Biochemist: An arginine near the start of our target, a four helix bundle protein from a Planctomycetota bacterium, sits among aspartates from an 87-residue minibinder.

The target sequence is: MRFEELRVWQEARKLVRDVHVALKHLRNDAGLGDQMRRAAISVVSNIAEGNDRGTSREFRQFLIIARGSCGELRAQLYVASDLGYLDEGRFTELTTQASVLSKMLSAFIASLTKQ

The starting binder is: MRSILRKKLKKIVYFLINKKPKKADKVIKEVIRFLKRQGYPASTISDAEIILDVLYDAVRVKGSDDPEFLDNIVDTYVDYIEEVLAQ

In silico complex, binder last:
């Protein structure tokens, strides 16, 4: 199964794009934007790598890492909003996307632990 | 309710293991329309869609080689949907 066909991967890909768009003009941010971009890319990358490892156990491990990165991004969205780097509409849109993705990852992880 | 959900999710799984994803997606849409007709809030419908999207991925990743997995995954995802509906 190709990772491009996974709905969870497609959702992560959309989040990466939307994070980059939201941060496109951010300057003098003490590196927060780069950290957020890295966290978003980590989500999509770990889903893809976990899928391509070929075992449910390995996939589950990478999905847990992806969920961790999604949580990191979600925390950073609050910081970016508090510092005035994101307007309220963007903050709400991105945190909703991150929350949806975290729910998808949690359900997927749970499915892979039951035999 | 559970009987209906179980029948629909079994059908989704059947189409996915037989490489008929368009038909599986049609059944997913049927479940969502049914839940909307029952009057569930939009947030509940959204959570049910998340669960069905993950079922779609999980079945396609795991494949058809383990009948016990396939029976368990249907009941597991019916449980997830029922939990969301009870909120």
């Amino acid at each position: 199964m190709r990772f491009e066909e996974l709905r969870v991967w497609q959702e992560a890909r959309k989040l990466v794009r939307d994070v980059h768009v939201a941060l496109k003009h951010l300057r003098n941010d003490a590196g927060l934007g780069d950290q957020m971009r890295r966290a978003a890319i980590s989500v999509v990358s770990n889903i893809a790598e976990g899928n391509d490892r070929g075992t449910s156990r390995e996939f589950r491990q990478f999905l847990i890492i992806a969920r961790g990165s999604c949580g990191e991004l979600r925390a950073q969205l609050y910081v970016a909003s508090d510092l005035g780097y994101l307007d309220e509409g963007r903050f709400t849109e991105l945190t909703t996307q991150a929350s949806v993705l975290s729910k998808m990852l949690s359900a997927f992880i749970a499915s892979l632990t039951k035999q | 309710m559970r009987s209906i959900l179980r029948k629909k999710l079994k059908k989704i799984v059947y189409f996915l293991i037989n490489k008929k994803p368009k038909k599986a997606d049609k059944v997913i849409k049927e479940v969502i329309r049914f839940l909307k007709r029952q009057g569930y809030p939009a947030s509940t419908i959204s959570d049910a869609e998340i669960i069905l999207d993950v079922l779609y991925d999980a079945v396609r990743v795991k494949g058809s080689d383990d009948p016990e997995f396939l029976d368990n995954i249907v009941d597991t995802y019916v449980d997830y949907i029922e939990e969301v509906l009870a909120q």

Structural biologist: That is target Arg7, which forms salt bridges with binder Asp25 and Asp53. All structures and outcomes here are computed predictions, with nothing measured in a lab.

Biochemist: Binder Tyr56 rests against that arginine, and Lys62 grazes target Ser56. Might you tell me whether p.Tyr56Gln + p.Lys62His weakens binding?

Structural biologist: Yes, it is predicted to, so we keep the starting design. Gln56 hydrogen-bonds to target Arg7 and His62 meets target Ser56 and Leu112, but the Asp25 salt bridge disappears. Either mutation could be responsible.

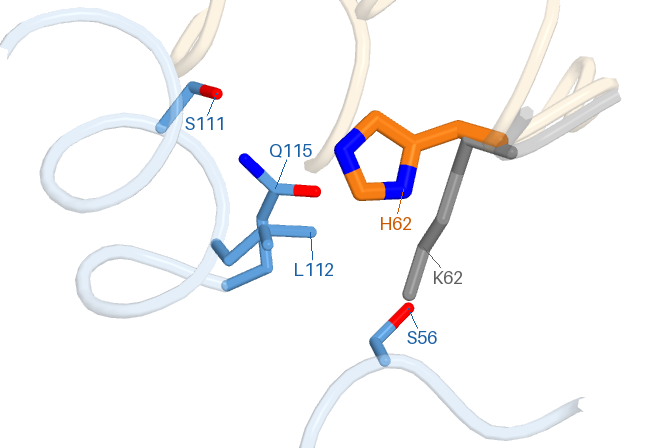
Binder p.Lys62His near target Ser56 and Leu112, with the old side chain gray, the new one orange and target residues blue. Each close-up shows one of several predicted models, with close polar atoms joined by dashes; the description keeps to bonds found in a majority of the models.

Biochemist: Does p.Ile51Leu + p.Tyr56Phe make it stickier? Ile51, on binder helix 3 with Tyr56, has no steady target contact.

Structural biologist: Yes, far stickier in the prediction, and this becomes the current lead. Leu51 brushes target Ala107, while Phe56 keeps a ring against target Arg7. These small contact changes hardly explain the gain.

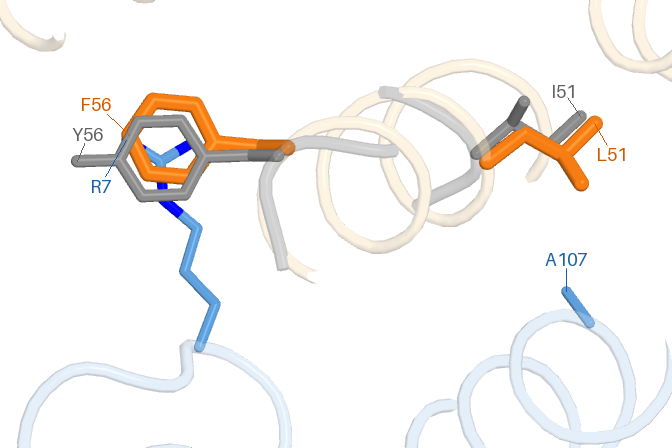
Binder p.Ile51Leu + p.Tyr56Phe with target Arg7 and Ala107.

Biochemist: Further along helix 3, Val61 touches target Phe59. Is p.Val61Phe harmful or helpful?

Structural biologist: Helpful, by prediction, and it is carried forward. Phe61 reaches target Asn51, Thr55, Ser56 and Leu112 as well as Phe59, so the ring probably fills space that valine leaves empty.

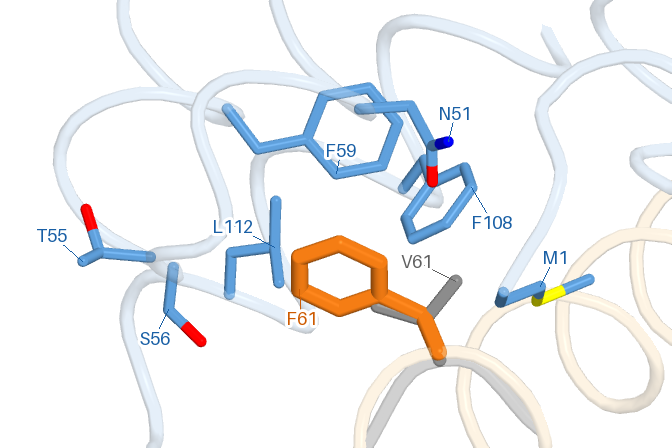
Binder p.Val61Phe with target Asn51, Thr55, Ser56, Phe59 and Leu112.

Biochemist: Is binding weaker with p.Phe61Met + p.Phe69His, replacing that ring and a helix 4 residue without steady target contact?

Structural biologist: Yes, much weaker as modelled. Met61 touches target Phe59 and Phe108 but loses the ring's other partners. A flexible chain may fit less snugly, though His69 could also disturb the binder's fold.

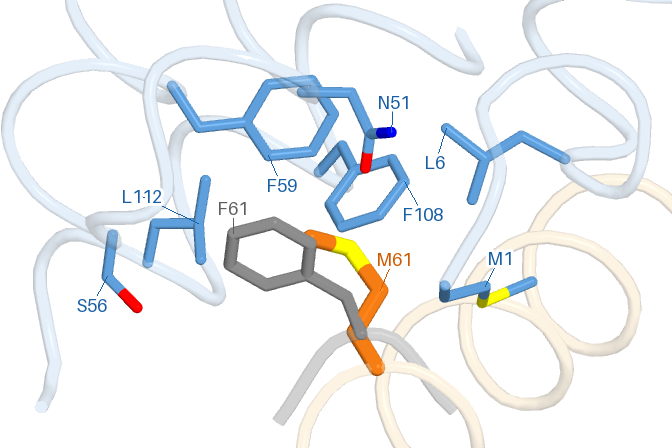
Binder p.Phe61Met with target Phe59, Phe108 and Leu112.

Biochemist: Does p.Phe56Leu + p.Ile73Val make the current lead stickier? Phe56 lies against target Arg7; Ile73, on helix 4, has no steady target partner.

Structural biologist: No, it is computed to be less sticky. Leu56 still meets target Arg7, Val73 stays uninvolved, and binder Lys62 gains a hydrogen bond to target Ser56. Arginine's flat, charged end may prefer an aromatic neighbour, but Val73 could contribute.

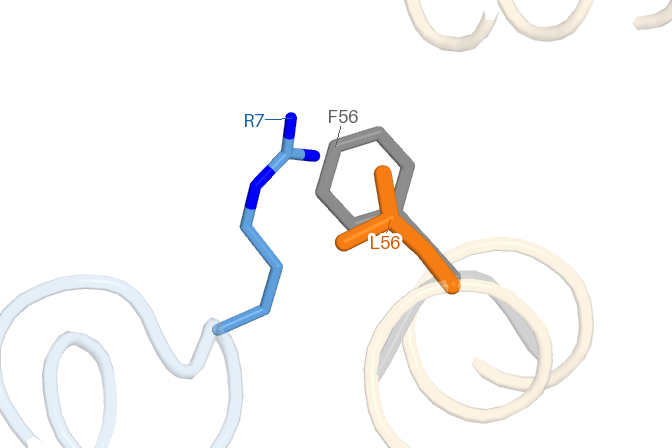
Binder p.Phe56Leu beside target Arg7.

Biochemist: On helix 3, Ser46 lacks steady target contact, whereas Asp57 nestles against target Leu6, Arg7 and Phe108 and hydrogen-bonds to the backbone of Arg7 and Val8. Does p.Ser46Val + p.Asp57Ile harm or help?

Structural biologist: It is predicted to do severe harm. No reliable bound arrangement emerges, so the new contacts are unknown. Isoleucine's side chain cannot accept backbone hydrogen bonds, which is a plausible cause.

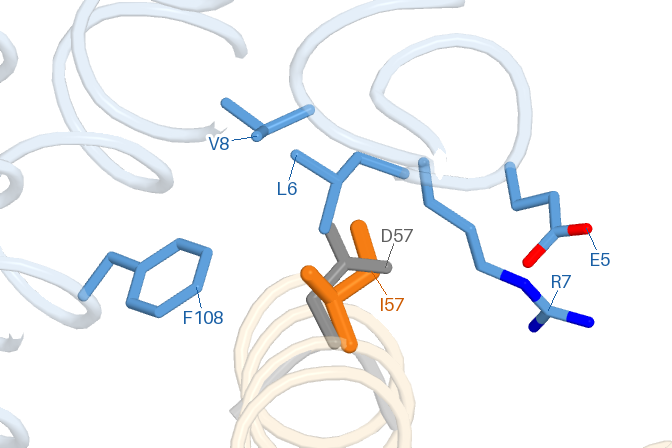
Binder p.Asp57Ile laid onto the earlier design's pose, with target Leu6, Arg7, Val8 and Phe108.

Biochemist: I wonder whether p.Asp57Trp + p.Arg60Met weakens binding. Besides that aspartate, it replaces an arginine that touches target Met1 and pairs with target Glu5.

Structural biologist: Yes, predicted binding is far weaker. Trp57 meets target Met1, Leu6 and Phe108 without the backbone hydrogen bonds, and Met60 finds no steady partner. The binder shifts, gaining some contacts but losing salt bridges to target Arg7 and Lys103. Hydrophobic bulk seems a poor substitute for these polar anchors.

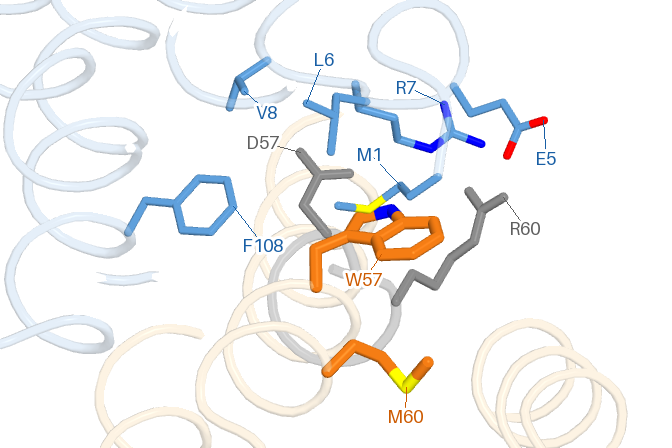
Binder p.Asp57Trp + p.Arg60Met with target Met1, Glu5, Leu6, Arg7 and Phe108.

Biochemist: Is it stickier with p.Phe61Leu + p.Lys62Arg? Phe61 covers the patch around target Phe59, and Lys62 now skims target Gln115.

Structural biologist: No, far less sticky, as computed. Arg62 skims the same residue, Leu61 contacts target Met1, Phe59 and Phe108, and binder Ala58 loses target Phe108. The missing ring is the likelier cause.

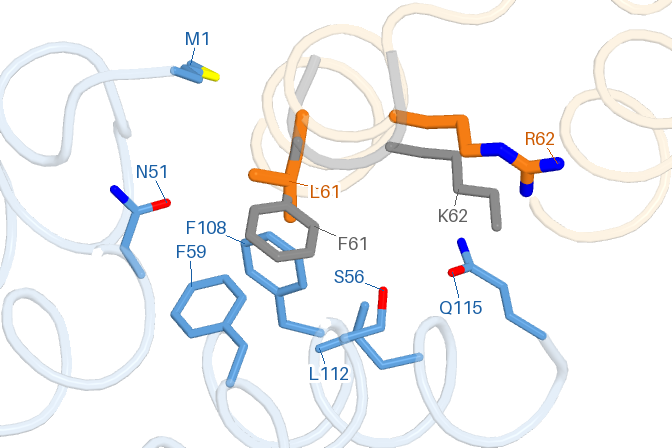
Binder p.Phe61Leu + p.Lys62Arg with target Met1, Phe59, Phe108 and Gln115.

Biochemist: On helix 4, Tyr77 leans on target Ser111 and hydrogen-bonds to it, while Phe69 has no steady partner. Is p.Phe69Arg + p.Tyr77His harmful or helpful?

Structural biologist: Very harmful, the prediction suggests. The shorter His77 scarcely reaches target Ser111, and Arg69 remains out of contact. The lost hydrogen bond may matter, as may a new charge in the binder's own packing.

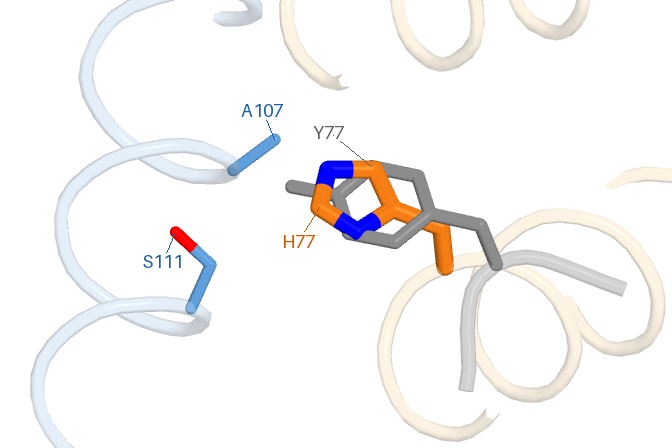
Binder p.Tyr77His with target Ala107 and Ser111.

Biochemist: Would p.Ile32Ala + p.Ile50Asn make a weaker binder? Ile32, on helix 2, lacks steady target contact; Ile50, on helix 3, lies against target Val100, Lys103 and Met104.

Structural biologist: Not weaker; predicted stronger, in fact, and this becomes the current lead. Asn50 keeps only target Met104, and binder Asp47 loses its salt bridge to target Lys103, but Tyr77 gains a hydrogen bond to the backbone of target Ala107. The binder may settle differently, though neither mutation can be credited alone.

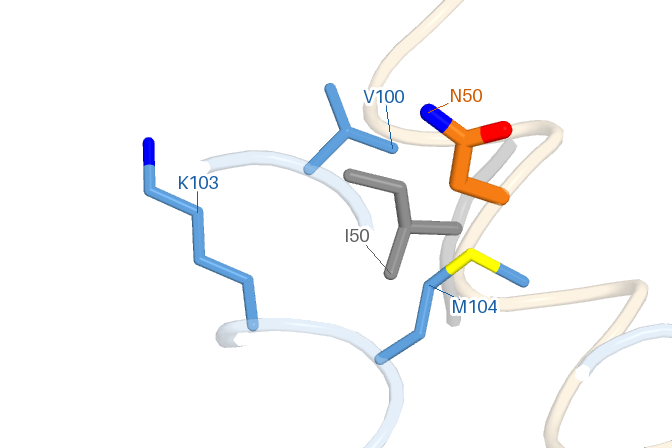
Binder p.Ile50Asn with target Val100, Lys103 and Met104.

Biochemist: Does p.Asn72Glu + p.Thr76Ile make it stickier? Neither helix 4 residue steadily touches the target.

Structural biologist: No, less sticky as modelled. Glu72 just reaches target Lys114 and Ile76 gains no partner, so the contacts leave the loss unexplained.

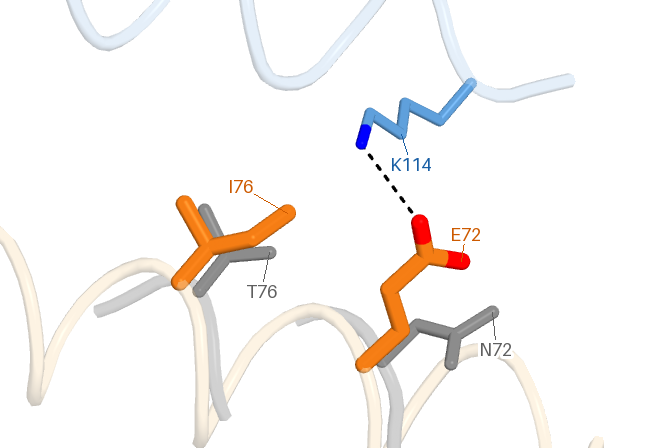
Binder p.Asn72Glu + p.Thr76Ile with target Lys114.

Biochemist: Is p.Asn72Glu + p.Tyr77His harmful or helpful, with Tyr77 now hydrogen-bonded to target Ala107 and Ser111?

Structural biologist: Harmful, by prediction. His77 loses both bonds and only grazes target Ala107, while Glu72 makes no steady contact. Tyrosine's reach and hydroxyl probably matter.

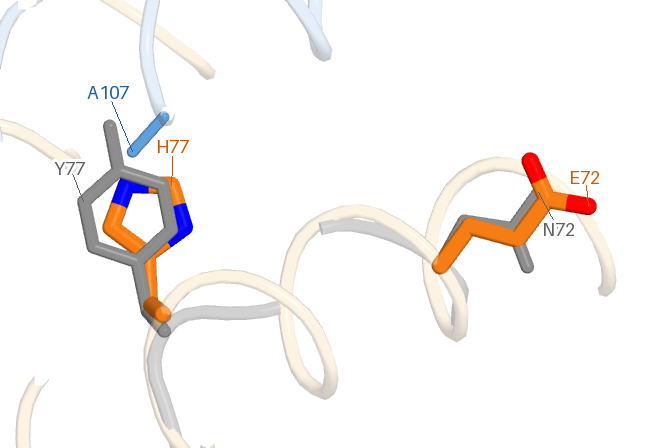
Binder p.Asn72Glu + p.Tyr77His near target Ala107, with the old binder laid onto the new pose.

Biochemist: Gln87, at the binder's tail, has no steady target partner. Might p.Gln87Met weaken binding?

Structural biologist: Not weaker, just about equivalent in the prediction, so the current lead stays. Methionine finds no partner either.

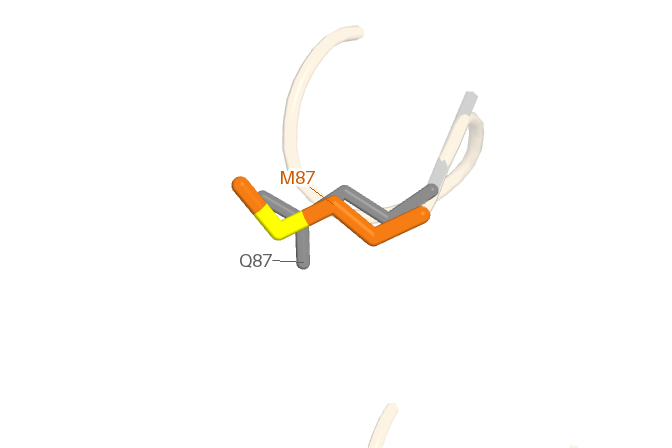
Binder p.Gln87Met, with no target residue close enough to draw.

Biochemist: Does p.Phe56Tyr, restoring the original ring against target Arg7, make it stickier?

Structural biologist: No, about equally sticky as computed, and Phe56 stays. Either ring rests on the arginine. That suggests Leu51 supplied the earlier large gain, although the background has since changed.

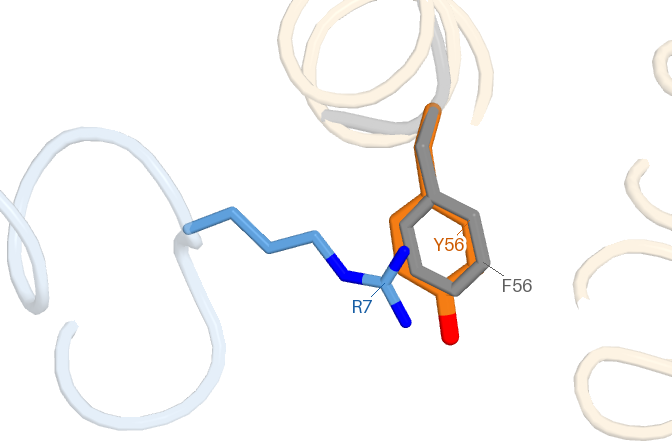
Binder p.Phe56Tyr beside target Arg7.

Biochemist: Is p.Asn72Glu + p.Gln87Met, at two positions lacking steady contacts, harmful or helpful?

Structural biologist: Neither, the prediction suggests, so it is not adopted. Met87 stays uninvolved, and Glu72 forms a salt bridge with target Lys114, perhaps too exposed to add much. This points to Ile76 and His77 as the likely liabilities in the earlier Glu72 designs.

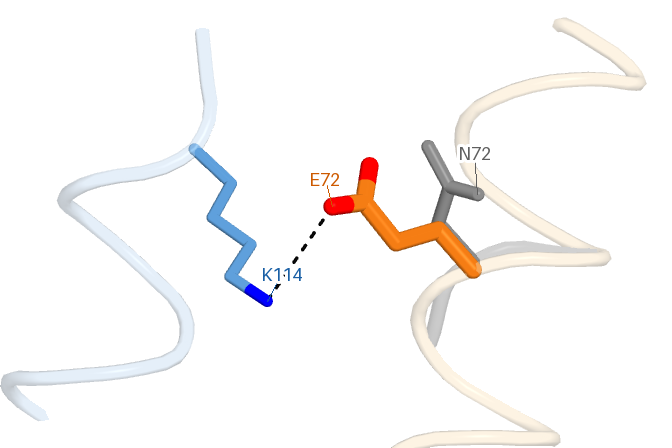
Binder p.Asn72Glu with target Lys114.

Biochemist: Binder Arg60 still engages target Met1 and Glu5, and Phe61 covers target Thr55, Ser56, Phe59 and Leu112. Would p.Arg60Phe + p.Phe61Val weaken binding?

Structural biologist: Yes, it is expected to be far weaker. The binder cannot be placed with confidence. Losing both the salt bridge and the ring at 61 probably leaves this end of helix 3 unanchored.

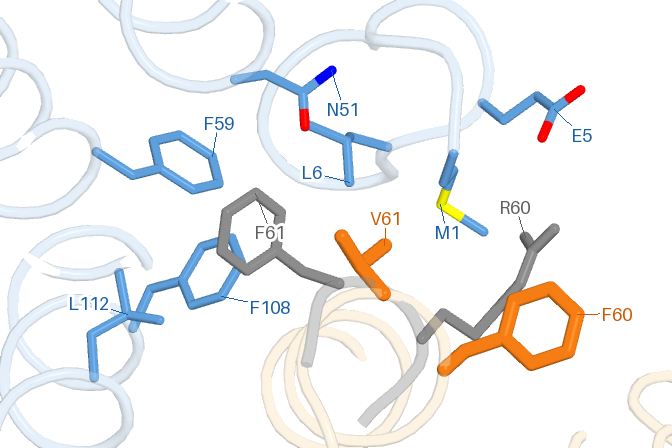
Binder p.Arg60Phe + p.Phe61Val with target Met1, Glu5, Phe59 and Leu112.

Biochemist: Does p.Leu51Val + p.Phe61Leu make it stickier? It replaces that same ring and the leucine brushing target Ala107.

Structural biologist: No, far less sticky by prediction. Val51 loses contact, and Leu61 again takes target Met1, Phe59 and Phe108, leaving Thr55, Ser56 and Leu112. Both smaller side chains may contribute.

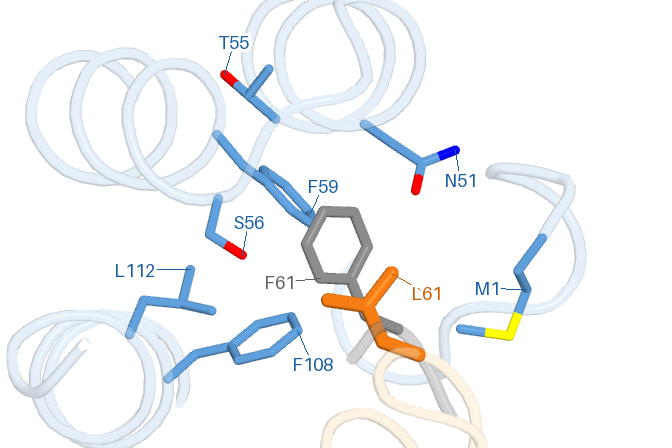
Binder p.Phe61Leu with target Met1, Thr55, Ser56, Phe59, Phe108 and Leu112.

Biochemist: Which design comes out best overall?

Structural biologist: The current lead, carrying p.Ile32Ala + p.Ile50Asn + p.Ile51Leu + p.Tyr56Phe + p.Val61Phe. It is predicted to bind far better than the start, with a confidently modelled interface.

Its sequence is: MRSILRKKLKKIVYFLINKKPKKADKVIKEVARFLKRQGYPASTISDAENLLDVLFDAVRFKGSDDPEFLDNIVDTYVDYIEEVLAQ

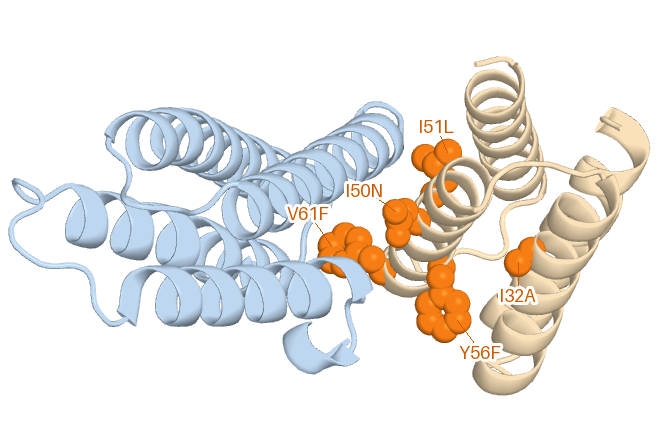
The final complex, target pale blue and binder pale orange, with side chains that differ from the start as orange spheres.

Biochemist: What does this target want from a binder?

Structural biologist: The predictions favor a helix that combines polar anchors with hydrophobic packing. Binder Asp25 and Asp53 pair with target Arg7, Asp57 holds the nearby target backbone, and Arg60 pairs with target Glu5. Binder Val54 and Ala58 lie against target Phe108.

They also favor phenylalanine or tyrosine at binder position 56, phenylalanine at 61, probably leucine at 51, and a hydrogen-bonding tyrosine at 77. Ala32 and Asn50 are supported only as a pair.

They disfavor hydrophobic replacements at 57 and 60, smaller aliphatic side chains at 61, nonaromatic residues at 56 and histidine at 77, though most of that evidence comes from paired mutations.